Side-chain swaps in a nanobody against a squalene cyclase N-terminal domain-containing protein

The nanobody covers a largely helical surface, where charged and hydrophobic side chains mingle, on a squalene cyclase N-terminal domain-containing protein from a marine sediment metagenome. All structures are models, and each effect on binding comes from calculation rather than experiment.

Target sequence: MKALLDLLTERQRQSGMWSADHDDGHTSQDWDRFIRCRLDEFYSDNPGGGTTPERRRRELMIHIAALALAALEADDRGGLAMRT

Starting nanobody: QVQLQESGGGLVQAGGSLRLSCAASGRTSSIRGMGWFRQAPGKEREFVATISWNSGFTYYTDSVKGRFTISRDNAKNTVYLQMNSLKPDDTAVYYCAASTSWDFFFPGPEAYDYWGQGTQVTVSS

Predicted structure:
Amino acid sequence: MKALLDLLTERQRQSGMWSADHDDGHTSQDWDRFIRCRLDEFYSDNPGGGTTPERRRRELMIHIAALALAALEADDRGGLAMRT
Amino acid sequence: QVQLQESGGGLVQAGGSLRLSCAASGRTSSIRGMGWFRQAPGKEREFVATISWNSGFTYYTDSVKGRFTISRDNAKNTVYLQMNSLKPDDTAVYYCAASTSWDFFFPGPEAYDYWGQGTQVTVSS
Repeated sequence: MKALLDLLTERQRQSGMWSADHDDGHTSQDWDRFIRCRLDEFYSDNPGGGTTPERRRRELMIHIAALALAALEADDRGGLAMRT
Repeated sequence: QVQLQESGGGLVQAGGSLRLSCAASGRTSSIRGMGWFRQAPGKEREFVATISWNSGFTYYTDSVKGRFTISRDNAKNTVYLQMNSLKPDDTAVYYCAASTSWDFFFPGPEAYDYWGQGTQVTVSS
């Protein structure tokens, strides 16, 4: 399914910038803040030409889903993602 | 394309304060976030704090939460790191970094495209 492939591709890209050790140390509040940051940047951004509103929205959703997946992966490893 | 210049480092006693500045110049319109890293002798470069250029979102590593404050002055293309309640463990070279992508809130150095030369902070007991 295309949506799952796009999600996993983005998750893999993100994992190159943030180690599992760092992810495991993030609480639920940290992950909420990261997702909120991405939303805030979307609404404050002024994109140039070469994209459409639909494509920008899809990219946002993919990025947020990948952050949520990273939190779940950290929880599966026994990290702090579900703790306040 | 973007040049970063840190200032404000120095020697301070434990419990003291310092304020670091980082002025950005060049093609600064592409900057999405700026942050601070530090590197102590014999250690890897460590994320300290980041701030979103547009929204003002901030994120800190755990060891500095409540003691350090990152802020920005968009008119001057400058970010600041106010460091309070300094400890000997805060001794390091502090590097300013800038990101042109959404990835600026990730603590890895790979998320940052431009780097300053560093400023030494030494905290004596």

Numbering is sequential along each chain, not by antibody convention. Every swap is in the nanobody, and each mutant is compared with the parent sequence, the best design up to that point.

Mutant 1. Threonine in place of Ser52 (CDR2), with leucine in place of Gly108 (CDR3), is predicted to diminish binding. In the parent sequence, Ser52 hydrogen-bonds to target Glu41, and Gly108 makes a backbone hydrogen bond with target Met17. The mutant cannot be placed reliably, so the fate of these bonds is unknown.

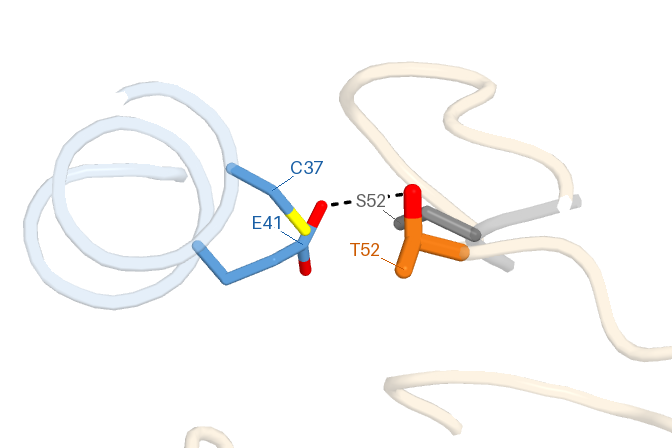
Threonine in place of Ser52 near target Cys37 and Glu41, with old side chains gray, new ones orange and target residues blue in all close-ups. Only one of the repeated predictions is pictured each time, with dashes for its possible hydrogen bonds; the text goes by what most predictions agree on, which may be fewer bonds.

Mutant 2. With methionine in place of Ser52 and tryptophan in place of Phe57, both in CDR2, the nanobody is predicted to bind worse. Methionine lacks serine's hydroxyl, and tryptophan enlarges a ring resting against target Arg33 and Cys37. No dependable model shows whether either matters.

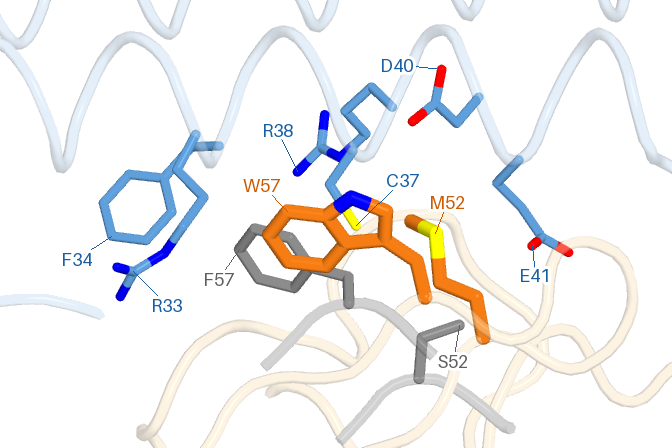
Methionine in place of Ser52 and tryptophan in place of Phe57, near target Arg33, Cys37 and Glu41.

Mutant 3. Lysine in place of Arg32 (CDR1), arginine in place of Asn54 (CDR2) and tyrosine in place of Phe104 (CDR3) come out behind in the prediction. Arg32 and Asn54 only graze the target, whereas Phe104 lies against target Cys37 and Glu41. A hydroxyl may be unwelcome there, but the mutant's orientation is uncertain.

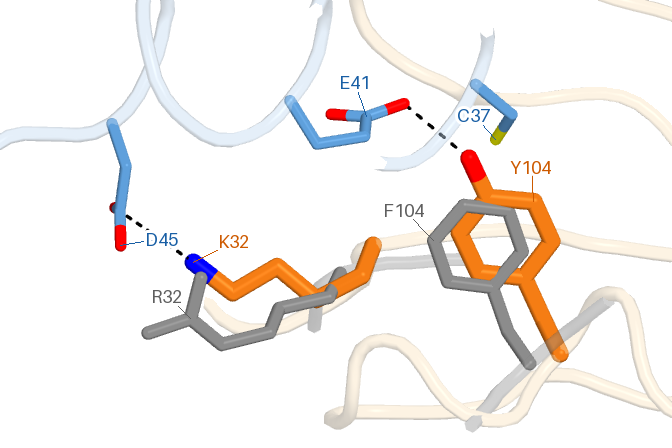
Tyrosine in place of Phe104 and lysine in place of Arg32, near target Cys37, Glu41 and Asp45.

Mutant 4. Threonine in place of Ser52, now with leucine in place of Phe104, is predicted to bind worse. Both positions meet target Glu41, and branched side chains may fit poorly there, although no trustworthy complex emerges. The starting nanobody remains the parent sequence.

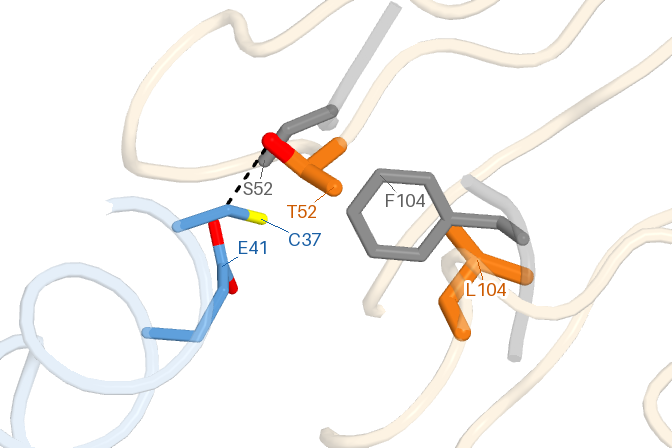
Threonine in place of Ser52 and leucine in place of Phe104, beside target Cys37 and Glu41.

Mutant 5. Tyrosine in place of Asn54, tyrosine in place of Trp102 and lysine in place of Phe106, the last two in CDR3, are predicted to boost binding. Tyr54 reaches target loop residues Ser44 and Asp45. Tyr102 keeps tryptophan's packing against target Arg38 and Glu41 and adds a hydrogen bond to Asp45. Lys106 gives up target Met17 and Leu67 but stays against target Trp18 and forms a salt bridge with target Asp23.

The new polar pairings plausibly outweigh Lys106's proximity to positively charged target Arg11 and the loss of nanobody Pro107 and Gly108 contacts. All three swaps enter the parent sequence.

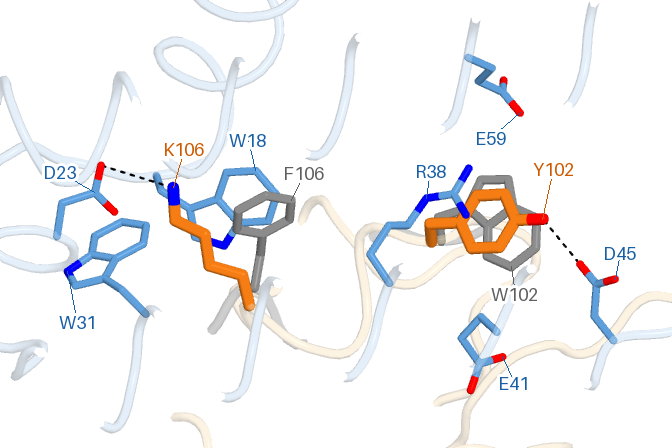
Lysine in place of Phe106 and tyrosine in place of Trp102, with target Trp18, Asp23, Glu41 and Asp45.

Mutant 6. The prediction puts alanine in place of Ser55 (CDR2), tryptophan in place of Tyr102 and proline in place of Lys106 behind. Ala55 still hydrogen-bonds to target Glu41, through backbone. However, the bond to target Asp45 and the salt bridge to target Asp23 vanish, and nanobody Phe105 loses target Arg38 and Leu67. Added packing elsewhere apparently fails to compensate.

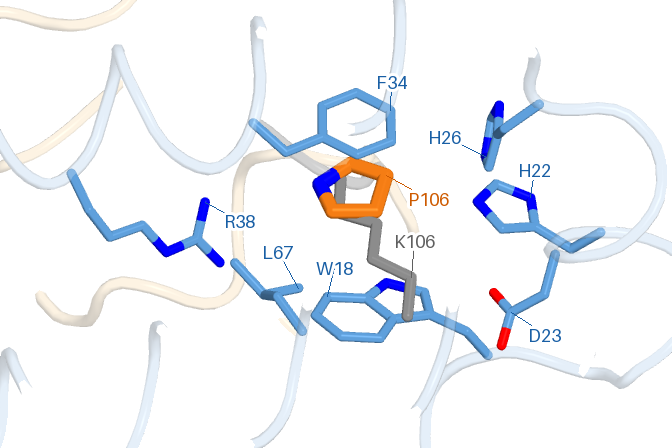
Proline in place of Lys106, near target Trp18, His22, Asp23 and Phe34.

Mutant 7. Tryptophan in place of Tyr102, with tyrosine in place of Lys106, is predicted to diminish binding. Tyr106 hydrogen-bonds to target Gln14, but the links to target Asp23 and Asp45 again disappear. The repetition suggests that these acids reward polar partners, without separating the two swaps.

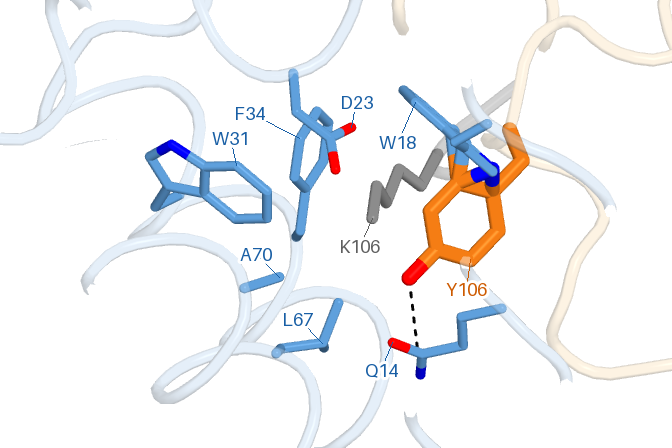
Tyrosine in place of Lys106, near target Gln14, Trp18 and Asp23.

Mutant 8. Histidine in place of Phe57, phenylalanine in place of Tyr102 and asparagine in place of Gly108 come out far behind in the prediction. Phenylalanine lacks the hydroxyl that bonds to target Asp45, histidine changes the ring against target Arg33 and Cys37, and Gly108 only brushes target Trp18. With the binding mode unresolved, the size of the drop is unexplained.

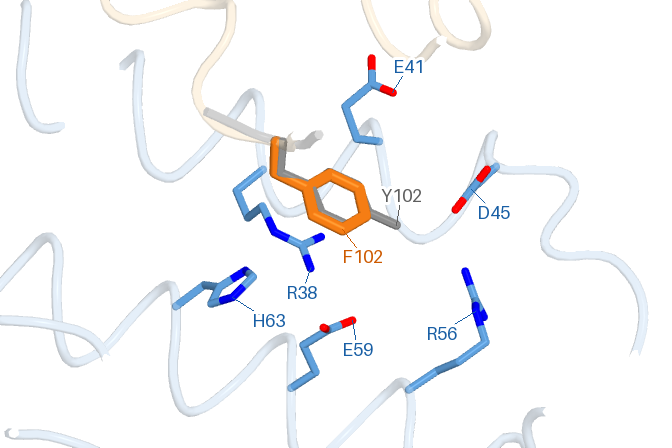
Phenylalanine in place of Tyr102, among target Arg38, Glu41, Asp45 and His63.

Mutant 9. With asparagine in place of Phe57 and phenylalanine in place of Tyr59, both in CDR2, the nanobody is predicted to bind better. Asn57 keeps contact with target Cys37, and its amide hydrogen-bonds to target Asp40. Phe59 leaves target Asp30, retains Phe34 and takes over the Arg33 contact. The swaps may complement each other, one supplying polarity and the other packing. Both are carried forward.

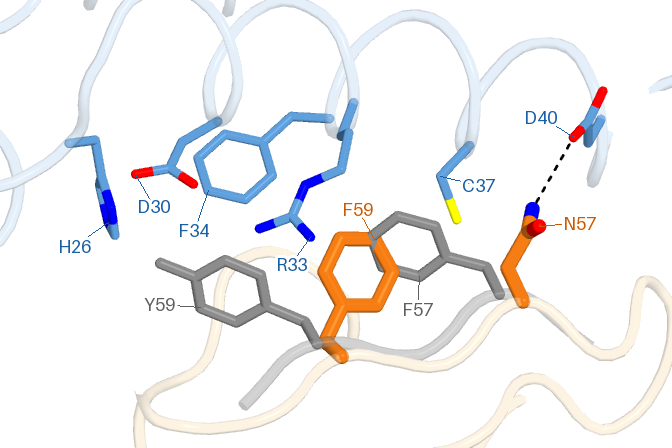
Asparagine in place of Phe57 and phenylalanine in place of Tyr59, along target Arg33, Phe34, Cys37 and Asp40.

Mutant 10. Lysine in place of Tyr102, with tryptophan in place of Gly108, is predicted to boost binding greatly. Lys102 abandons tyrosine's site for a salt bridge with target Glu10, despite lying against like-charged target Arg13. Trp108 spreads its ring over target Trp18, His22 and His26, which glycine leaves largely uncovered.

Nanobody Arg32 switches its salt bridge from target Asp45 to Glu41, and Ser52 loses its bond to Glu41, so neither that bond nor Tyr102's appears essential. Charge pairing and aromatic packing probably share the gain. This becomes the parent sequence.

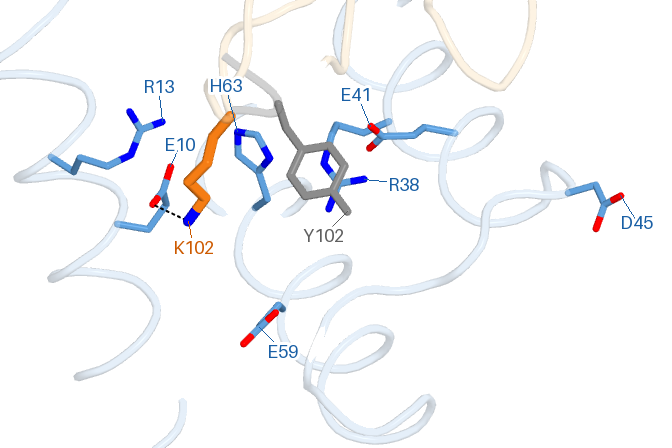
Lysine in place of Tyr102, with target Glu10, Arg13, Glu41 and Asp45.

Mutant 11. Aspartate in place of Arg32, with tryptophan in place of Tyr54, is predicted to bind far worse. The charge reversal would oppose target Glu41, and the larger ring might crowd target Asn46 and Pro47, where Tyr54 now rests. Both ideas are tentative, since the mutant docks unconvincingly.

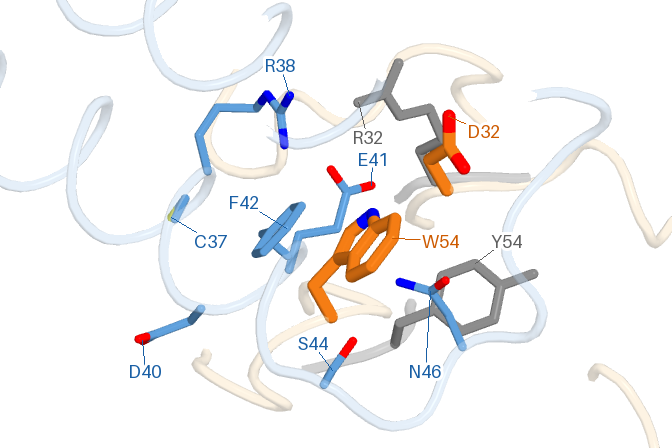
Aspartate in place of Arg32 and tryptophan in place of Tyr54, overlaid on the earlier pose near target Arg38, Glu41 and Asn46.

Mutant 12. A large loss of binding is predicted for asparagine in place of Tyr54, histidine in place of Phe59 and histidine in place of Ala111 (CDR3). The original residues touch target Pro47, Arg33 and Trp18, respectively. More polar side chains may pack less well there, but the model is too uncertain to tell.

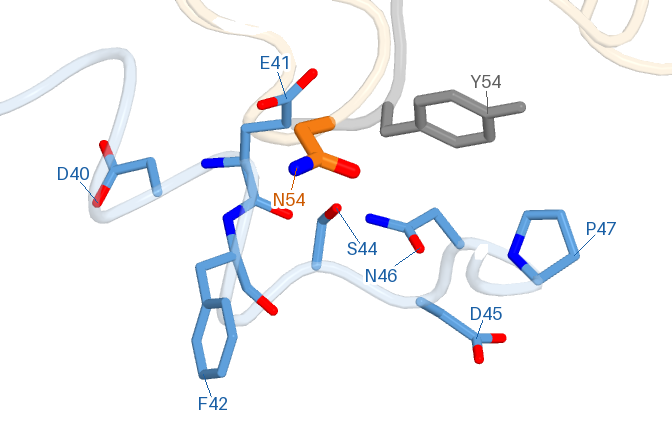
Asparagine in place of Tyr54, superposed on the earlier pose beside target Asn46 and Pro47.

Mutant 13. Asparagine in place of Tyr54, with histidine in place of Phe105 and leucine in place of Glu110 in CDR3, comes out far behind in the prediction. Glu110 lies against target Trp18, and Phe105 nestles among target Phe34, Cys37, Arg38, His63 and Leu67. That partly hydrophobic site probably disfavors histidine, though no credible complex confirms this.

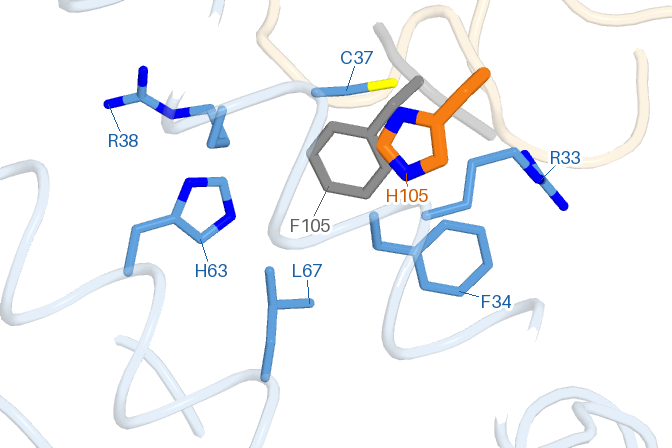
Histidine in place of Phe105, laid onto the earlier pose among target Phe34, Cys37, His63 and Leu67.

Mutant 14. Leucine in place of Phe104 and tyrosine in place of Phe105 are predicted to diminish binding sharply. Both phenylalanines press against target Cys37 and Arg38. Removing one ring and adding a hydroxyl to the other may spoil a close fit, but the mutant's placement is doubtful.

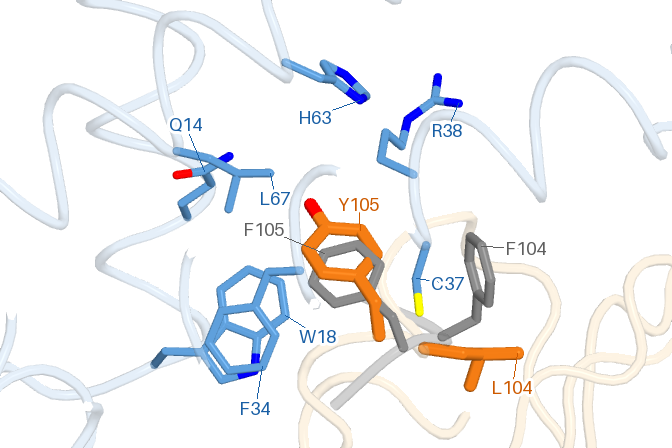
Leucine in place of Phe104 and tyrosine in place of Phe105, near target Phe34, Cys37, Arg38 and Leu67.

Mutant 15. Tyrosine in place of Phe59 and tryptophan in place of Lys102 restore two starting residues, and the nanobody is predicted to bind far worse. Tyrosine adds a hydroxyl near target Arg33, and tryptophan cannot form the salt bridge to target Glu10. No firm structure results, but these residues seem ill-suited to their altered surroundings.

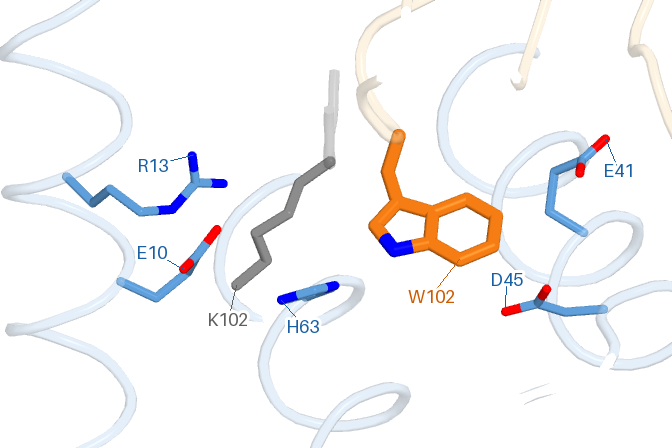
Tryptophan in place of Lys102, near target Glu10, Arg13 and Glu41.

Mutant 16. Isoleucine in place of Tyr54, tyrosine in place of Lys102 and glutamine in place of Phe104 come out far behind in the prediction. The swaps remove the charge facing target Glu10 and the rings against target Pro47 and Cys37. Lacking a reliable model, the loss cannot be apportioned.

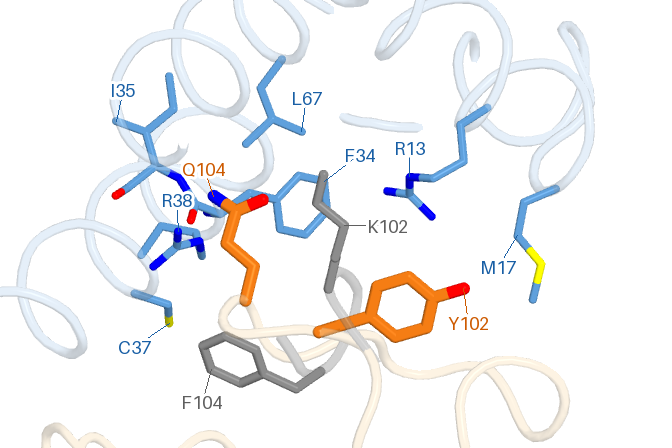
Tyrosine in place of Lys102 and glutamine in place of Phe104, overlaid on the earlier pose near target Arg13, Cys37 and Arg38.

Mutant 10 is the best design overall. It carries Tyr54, Asn57, Phe59, Lys102, Lys106 and Trp108, has a confidently modelled interface, and is predicted to bind far better than the starting nanobody.

Final nanobody: QVQLQESGGGLVQAGGSLRLSCAASGRTSSIRGMGWFRQAPGKEREFVATISWYSGNTFYTDSVKGRFTISRDNAKNTVYLQMNSLKPDDTAVYYCAASTSKDFFKPWPEAYDYWGQGTQVTVSS

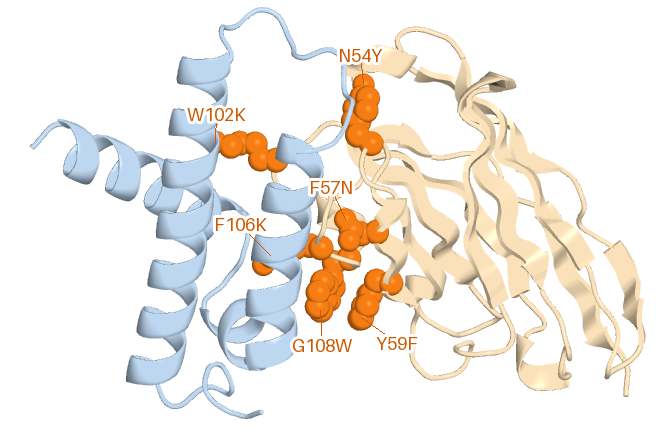
The whole final complex, with the target pale blue, the nanobody pale orange and side chains that differ from the start as orange spheres.

Because swaps always come in groups, preferences at single positions are inferences. The predictions favor a hydrophobic center, with nanobody Phe104 and Phe105 against the target helix bearing Phe34, Cys37 and Arg38. They also favor rings around it: Trp108 over target Trp18, His22 and His26, Tyr54 on target Pro47, and Phe59 on target Arg33.

On the charged rim, the predictions favor complementary partners: Lys102 for target Glu10, Lys106 for Asp23, Arg32 for Glu41, Asn57 for Asp40, and the unchanged Asp103 for Arg13. They disfavor combinations that replace either central phenylalanine, remove these positive charges, or enlarge Ser52.